User: The target is an ADF-H domain-containing protein from Saccharomycetales: MSNALYSFSEETLQKLRKFRFGSARSDDVQALIYQIDKTTYEIKLDESAESPITSIEELVEELPDNSPRYVVLSYPITLKDGRKSSPLVLVYWLPPTSTQSLRMLYAAALELIREKAGVSKLIEIDDEEDFEDIEEKVL

The starting binder is a nanobody, numbered sequentially along its chain: QVQLQESGGGLVQAGGSLRLSCAVSGIYLYGKDVYWYRQAPGKQRELVAIIERRQRAAYADSAKGRFTISRDNTKNTVYLQMDNLKPEDTAVYYCNALDRTYFYWGQGTQVTVSS

The predicted pose of the binder on its target:
């Protein structure tokens, strides 16, 4: 069932499409951070984050410590046999100090953003230290 | 195969209580978020309660103070205790579990609250 309460602008949808296709051709970590506008329920790029985000270290620095976020993450890896892979995942940032209302707000839209971003794997992270084993989680 | 089976619904008078169960097979609920949604006739499905993988609960404003979500990992089951029920709580209630790749849904259980 779709959630008609939430919305995306055409600009946001276009950026997600471009990210999905462009990231497949890149050897670098790339990430986009999305948030929900609490008033309009629009899912949009977090413009407070410095762009571009090209490392896990930068990503961690840009995530707020008391509010959820959605992160569309492209994580290039070289497999043991030498083949290259660039998994595209949704990171659900859900820090423990988030309010109940924010946790409900983000949980209700999670399936929708996963569909719109075109990713098939979801990784819930609630502590910066959980990023230390991200390579295992993206595979 | 993963299956979620809701039970415990029924007809109850306003002010009454019901306890819904979501029994899960095919995956372990330990380490996963589990959600209760509801959908009233002609309305959009709405999230009512969450039990997060670390056992923290959250509730919609309409449920806060009246509903309690809990988890029994030894029975691989999640519960929704609903107290002080109101006619506006009438809906089909669905449980939903988040796995890394998929959202798994149950078939729903009907709750009808008469005035």
């Amino acid at each position: 069932m779709s959630n008609a309460l939430y919305s995306f602008s055409e600009e946001t949808l276009q950026k997600l499409r471009k990210f999905r296709f462009g990231s497949a051709r890149s050897d670098d970590v790339q990430a986009l951070i999305y948030q929900i506008d609490k008033t309009t329920y629009e899912i949009k790029l977090d413009e407070s984050a410095e762009s571009p985000i090209t490392s896990i270290e930068e990503l961690v620095e840009e995530l707020p410590d008391n509010s959820p976020r959605y992160v569309v993450l492209s994580y290039p890896i070289t497999l043991k046999d030498g083949r290259k892979s660039s998994p595209l995942v949704l990171v659900y940032w859900l820090p423990p100090t988030s309010t109940q209302s924010l946790r409900m707000l983000y949980a209700a839209a999670l399936e929708l953003i996963r569909e719109k971003a075109g990713v098939s794997k979801l990784i819930e992270i609630d502590d910066e230290e959980d990023f230390e084993d991200i390579e295992e989680k993206v595979l | 195969q993963v299956q979620l089976q809701e039970s415990g619904g029924g007809l109850v008078q306003a002010g009454g209580s019901l306890r819904l169960s979501c029994a899960v097979s095919g995956i372990y609920l330990y380490g996963k978020d589990v959600y209760w949604y509801r959908q009233a006739p002609g309305k959009q499905r709405e999230l009512v309660a969450i039990i997060e993988r670390r056992q923290r609960a959250a509730y919609a404003d309409s449920a806060k103070g009246r509903f309690t979500i809990s988890r029994d990992n030894t029975k691989n089951t999640v519960y929704l205790q609903m107290d002080n029920l109101k006619p506006e709580d009438t809906a089909v209630y669905y449980c939903n579990a988040l796995d890394r790749t998929y959202f798994y849904w149950g078939q729903g259980t009907q709750v009808t609250v008469s005035s």

Expert: All structures and outcomes here are computed predictions, untested by experiment.

User: What does E52T do in the binder?

Expert: It ranks far worse than the start. Binder Glu52, in CDR2, forms a salt bridge with target Arg103, which short, neutral threonine cannot supply. That may explain the loss, though the variant cannot be placed reliably on the target.

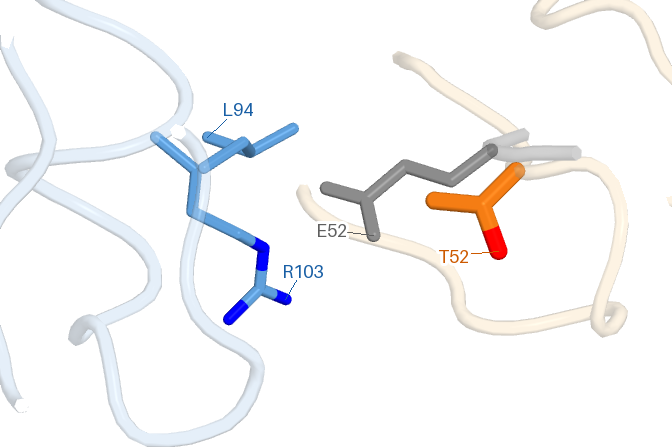
E52T is overlaid on the earlier pose, with the old side chain gray, the new one orange, and target Leu94 and Arg103 blue. Throughout, dashed lines are the polar contacts of just the one model drawn; the description keeps to bonds found in a majority of the models.

User: What about A58P?

Expert: This is a large predicted loss against the start. Binder Ala58, in CDR2, rests against target Gln100 and Met104. Proline restricts the backbone and removes its amide hydrogen, possibly distorting this stretch, but no dependable pose emerges to check that.

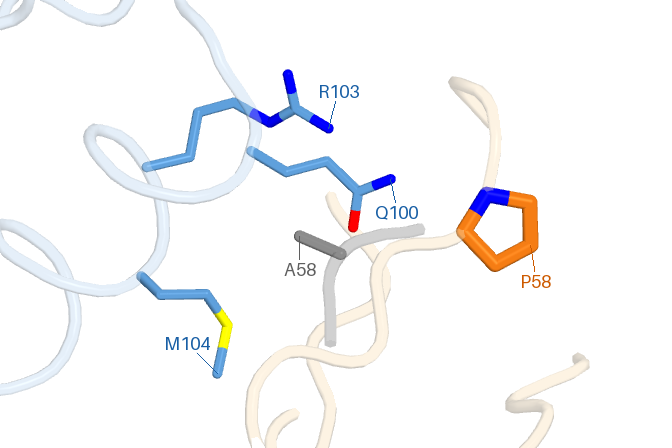
A58P is overlaid on the earlier pose beside target Gln100, Arg103 and Met104.

User: And Y35W, I50W and F103Q together?

Expert: The design ranks far worse, so the start remains the running best. Originally, binder Tyr35 touches target Ala107, Ile50 meets target Met104, and Phe103 lies against target Leu110 and Glu111. The tryptophans might crowd this helical surface, but the new placement is uncertain and no single change can be blamed.

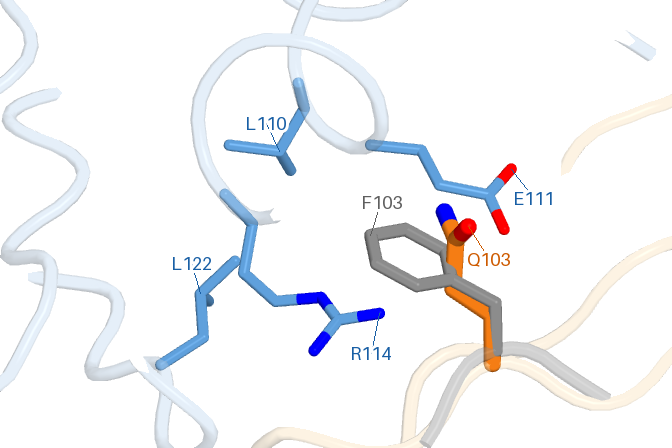
F103Q is overlaid on the earlier pose near target Leu110, Glu111, Arg114 and Leu122.

User: How does D33S fare?

Expert: It ranks better and becomes the running best. Binder Asp33, in CDR1, puts a negative charge near target Glu124, whereas serine hydrogen-bonds to that glutamate. Trading repulsion for a bond probably explains the gain, even though binder Arg53 loses its salt bridge to the same residue.

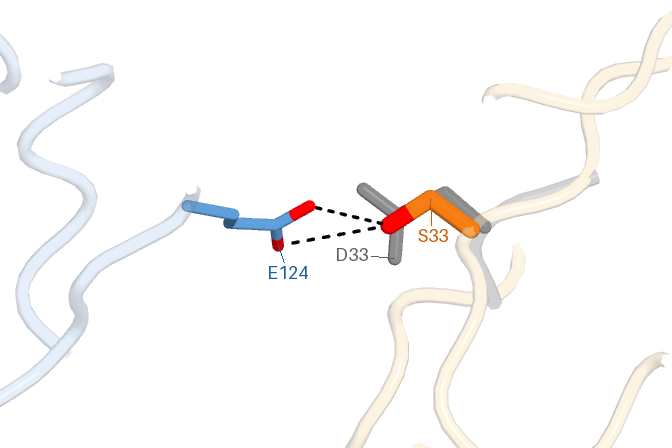
D33S is shown with target Glu124.

User: What if Y35L, R53K and Y59S are added?

Expert: Predicted affinity falls sharply. Binder Leu35 only grazes target Ala107, where tyrosine sits snugly. In CDR2, Lys53 keeps arginine's contacts with target Glu124 but loses the salt bridges to target Asp126 and Asp130. Binder Ser59 preserves the backbone hydrogen bond to target Gln100. The first two changes look the likelier causes, though neither is isolated.

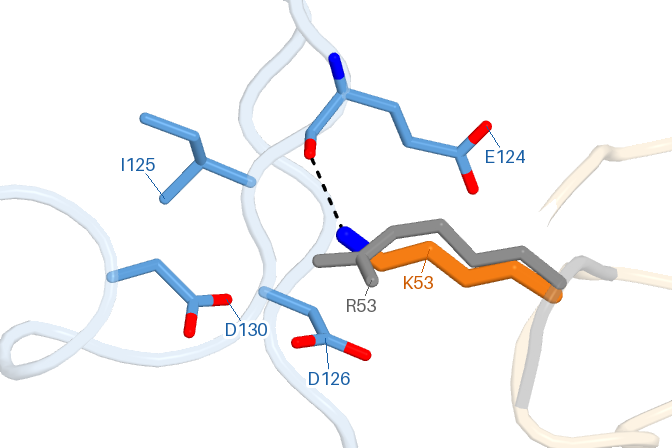
R53K is shown with target Glu124, Asp126 and Asp130.

User: What happens with F103Y?

Expert: It underperforms the running best in silico. In CDR3, tyrosine touches target Leu110, Glu111 and Arg114 just as phenylalanine does, so these contacts do not explain the cost of the added hydroxyl.

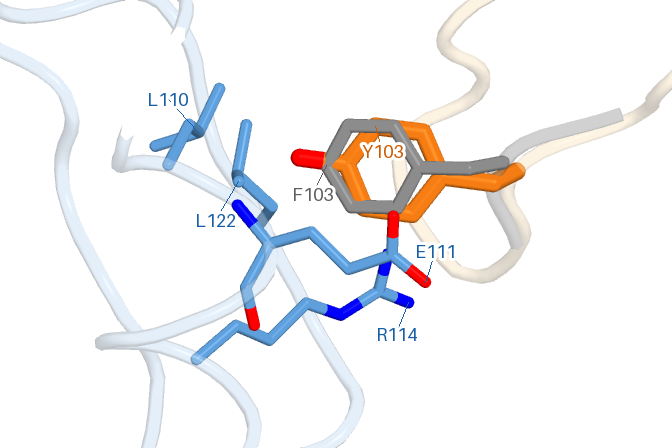
F103Y appears among target Leu110, Glu111, Arg114 and Leu122.

User: And E52I?

Expert: It is predicted to destabilize the complex greatly. In the running best, binder Glu52 touches target Leu94 and pairs with target Arg103; with isoleucine, no reliable arrangement is found. Both polar and hydrophobic replacements fare badly, suggesting that glutamate's charge and reach matter.

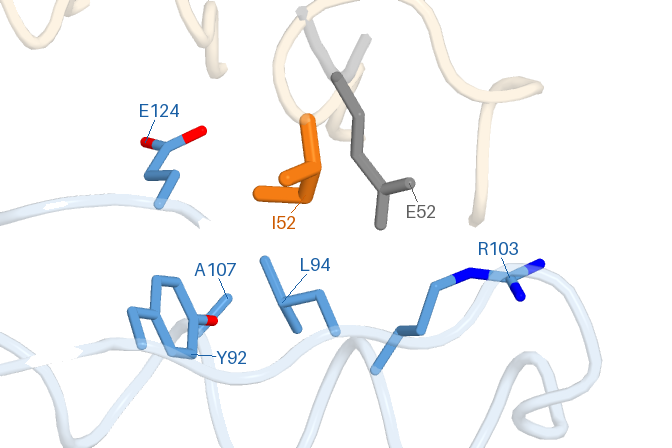
E52I is drawn with nearby target residues, including Leu94 and Arg103.

User: What does R100P do?

Expert: The ranking is about the same, and the change is not kept. Binder Arg100, in CDR3, hydrogen-bonds to the backbone of target Lys137 and Leu139 but sits near the like charge of target Lys121. Proline gives up both those bonds and the repulsion, which may offset each other. The main-chain hydrogen bond with target Leu122 survives.

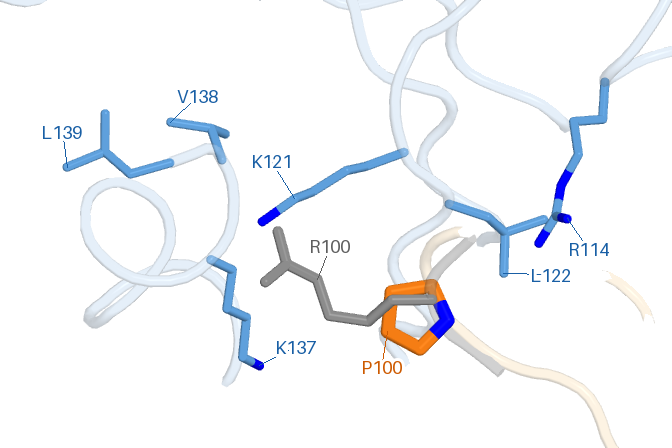
R100P is shown with target residues including Lys121, Leu122, Lys137 and Leu139.

User: How about F103M?

Expert: It ranks worse. Methionine retains the contact with target Glu111 but not phenylalanine's contacts with target Leu110 and Arg114. Binder Thr101 also loses its backbone hydrogen bond to that arginine. These losses, with nothing gained elsewhere, may account for the result.

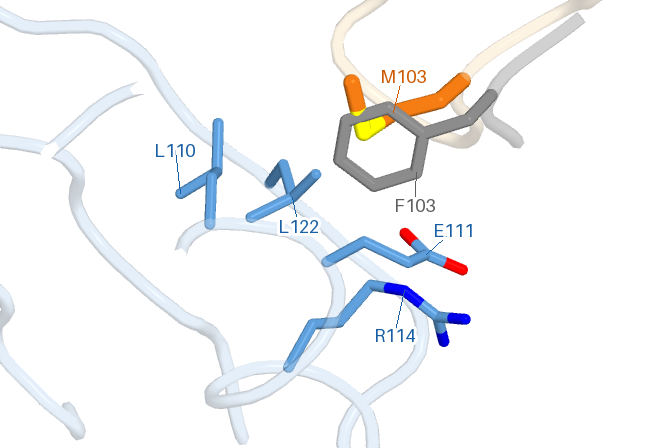
F103M appears beside target Leu110, Glu111, Arg114 and Leu122.

User: What comes of Y35S?

Expert: A large predicted loss follows. Binder Tyr35, in CDR1, covers target Ala107, while serine makes no lasting contact with the target. A large side chain is probably needed to reach the small alanine and shield it from water.

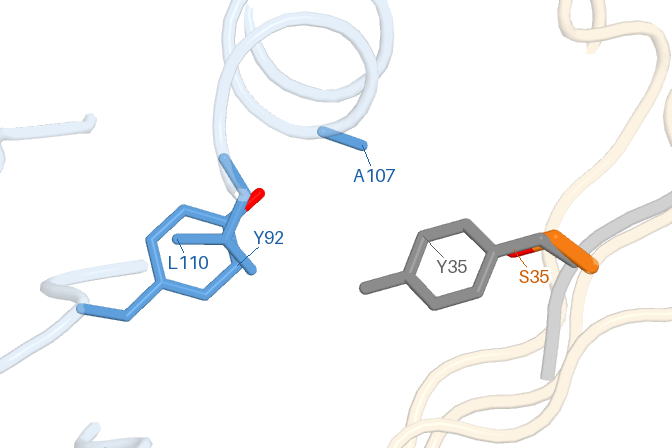
Y35S is shown with target Tyr92, Ala107 and Leu110.

User: And F103H?

Expert: Predicted affinity falls steeply. Histidine still touches target Glu111, but loses target Leu110 and exchanges packing against target Arg114 for a hydrogen bond. A more polar ring may suit this partly hydrophobic patch poorly.

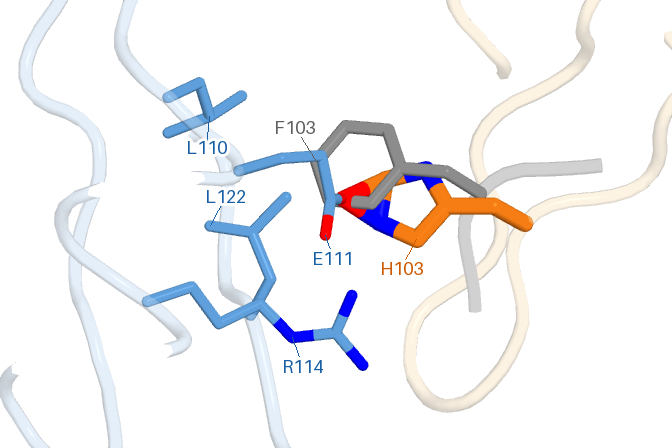
F103H is drawn with target Leu110, Glu111, Arg114 and Leu122.

User: What is the effect of R53V?

Expert: The design ranks far worse. Binder Arg53 lies against target Glu124, hydrogen-bonds to its backbone and forms salt bridges with target Asp126 and Asp130. Valine merely brushes the glutamate. This acidic patch appears to favor a long, positive side chain.

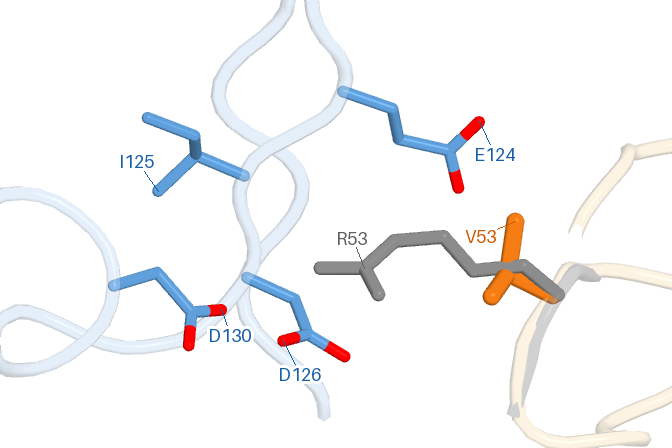
R53V appears with target Glu124, Asp126 and Asp130.

User: And R54Y, next door?

Expert: It is a predicted loss. Binder Arg54 forms salt bridges with target Asp126, Asp127 and Asp130. Tyrosine still leans on the first of these but has no charge to pair with them, the likely reason it underperforms.

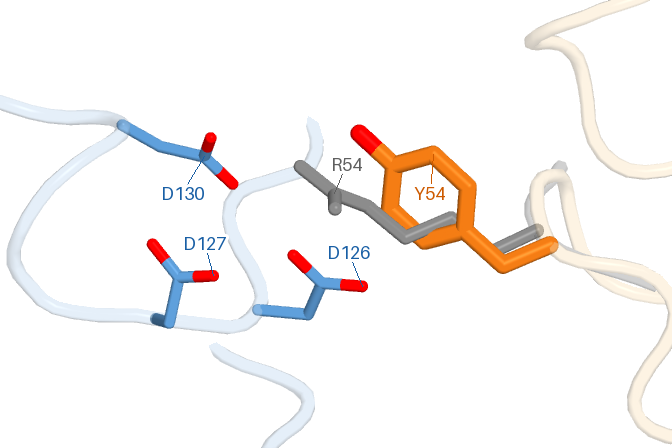
R54Y is shown with target Asp126, Asp127 and Asp130.

User: How does F103P do?

Expert: It outperforms the running best in silico and is carried forward alongside D33S. Proline keeps the contact with target Glu111 while giving up target Leu110 and Arg114. Elsewhere, binder Leu98 now reaches target Leu110, and binder Ile50 and Arg56 meet target Arg103. Since methionine loses the same direct contacts and ranks worse, the gain may come from these surrounding adjustments.

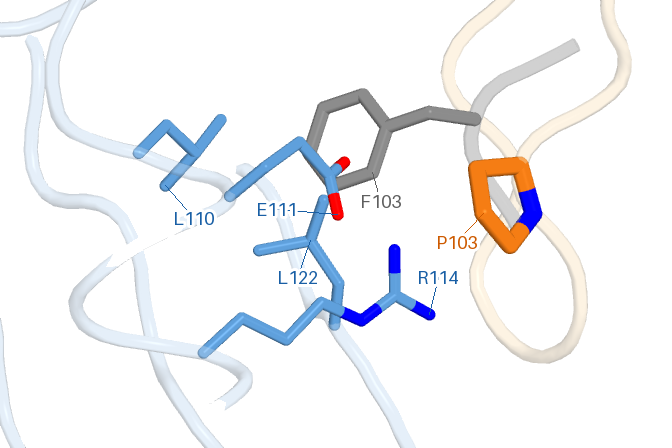
F103P appears among target Leu110, Glu111, Arg114 and Leu122.

User: What about Y35M, R56Y and A58Q?

Expert: Together they are predicted to destabilize the complex severely. In the running best, binder Tyr35 covers target Ala107, and Ala58 fits against target Gln100 and Met104. Binder Arg56, in CDR2, hydrogen-bonds to the backbone of target Pro96 and touches target Arg103 despite their like charges. Glutamine might be too bulky at position 58, but the variant has no trustworthy pose and the effects cannot be separated.

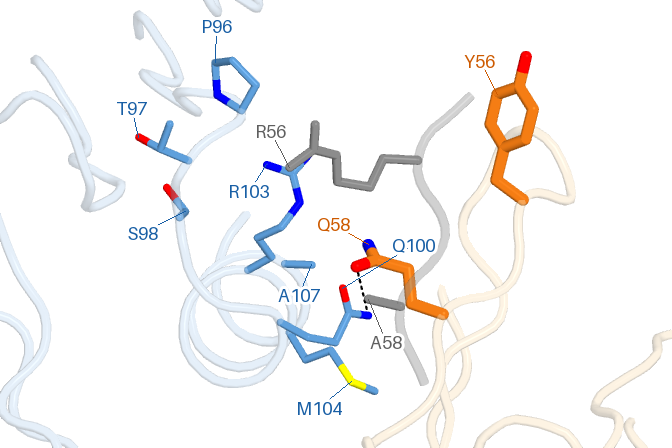
A58Q and R56Y are shown with target residues including Pro96, Gln100, Arg103 and Met104.

User: And S33R, R53F and D99S?

Expert: This design ranks far worse. Beforehand, binder Ser33 hydrogen-bonds to target Glu124, Arg53 pairs with target Asp126 and Asp130, and the backbone of Asp99, in CDR3, bonds to target Arg114. The new contacts cannot be modelled with confidence. Removing Arg53 plausibly contributes, given R53V, but the other changes may matter too.

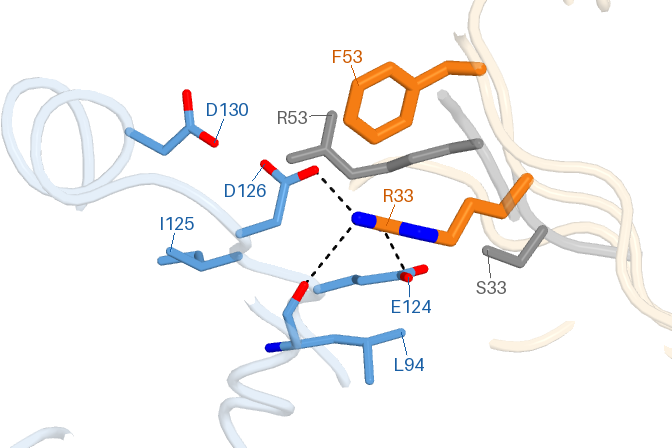
S33R and R53F are drawn with target residues including Glu124, Asp126 and Asp130.

User: What happens with L98H, R100P and P103F?

Expert: Predicted affinity rises, and this reworked CDR3 becomes part of the running best. Binder His98 keeps leucine's contacts with target Leu110 and Leu122 but leaves target Glu124. Binder Pro100 retains backbone hydrogen bonds with target Arg114 and Leu122, while shedding the repulsion from target Lys121 and the bonds to target Lys137 and Leu139.

The restored Phe103 extends beyond target Glu111 to Leu110, Arg114 and Leu122. Binder Trp105 gains a hydrogen bond to target Glu111, while binder Asp99 loses its bond to target Arg114. Broader packing with less repulsion may explain the gain, but the credit belongs to the combination.

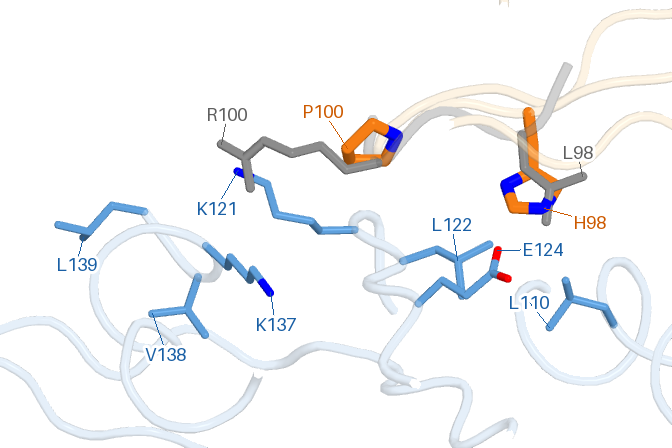
R100P and L98H appear with target residues including Leu110, Lys121, Leu122 and Glu124.

User: What does K32G do?

Expert: Predicted affinity is essentially unchanged, so the running best stands. Binder Lys32, in CDR1, has no persistent target contact, and glycine only skims target Glu124. The backbone of binder Ser33 gains a hydrogen bond to that glutamate, but some packing disappears, including binder His98 against target Leu110. These shifts may cancel.

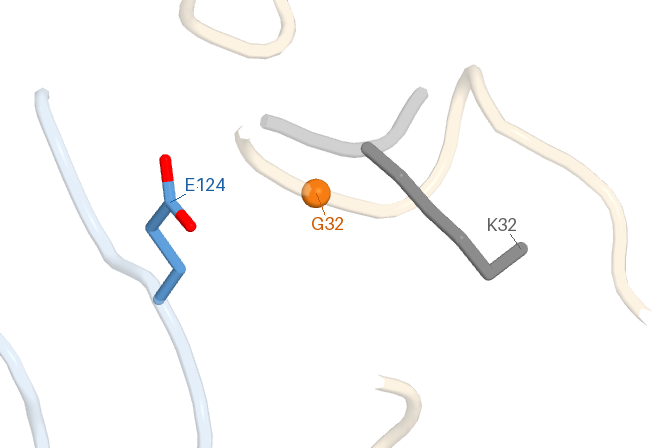
K32G is shown with target Glu124.

User: Which design is best overall?

Expert: The one carrying D33S, L98H and R100P, with the original Phe103 back in place. It ranks far better than the start, and its interface is predicted with confidence.

Its sequence is: QVQLQESGGGLVQAGGSLRLSCAVSGIYLYGKSVYWYRQAPGKQRELVAIIERRQRAAYADSAKGRFTISRDNTKNTVYLQMDNLKPEDTAVYYCNAHDPTYFYWGQGTQVTVSS

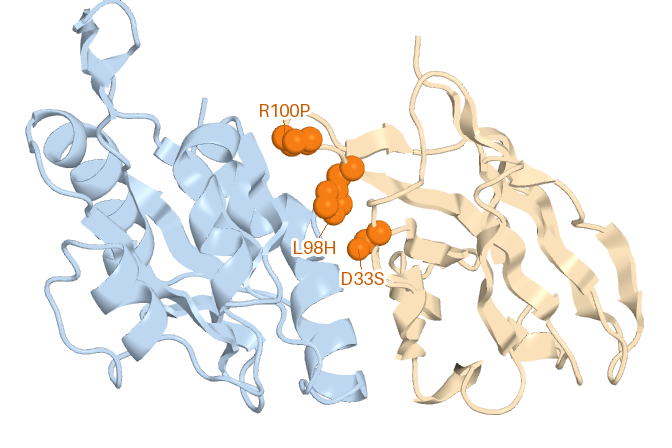
The whole final complex shows the target in pale blue and the binder in pale orange, with side chains that differ from the start as orange spheres.

User: What does this target want from a binder?

Expert: The predictions favor matched charges in CDR2: binder Glu52 against target Arg103, and binder Arg53 and Arg54 against target Asp126 and Asp130. Beside target Glu124, they prefer a small, neutral hydrogen-bond donor, Ser33, to another acid.

Along the target helix bearing Met104 and Ala107, the best design keeps the binder's large aromatic Tyr35, hydrophobic Leu47 and Ile50, and small Ala58. In CDR3, the predictions favor His98, Pro100 and Phe103 together, combining ring packing on target Leu110 and Leu122 with backbone hydrogen bonds.

They disfavor neutralizing binder positions 52 to 54, shrinking Tyr35, putting proline at 58, or placing tyrosine, methionine or histidine at 103. Proline at 103 is a predicted gain alongside Leu98 and Arg100, so that position is best judged together with its neighbors.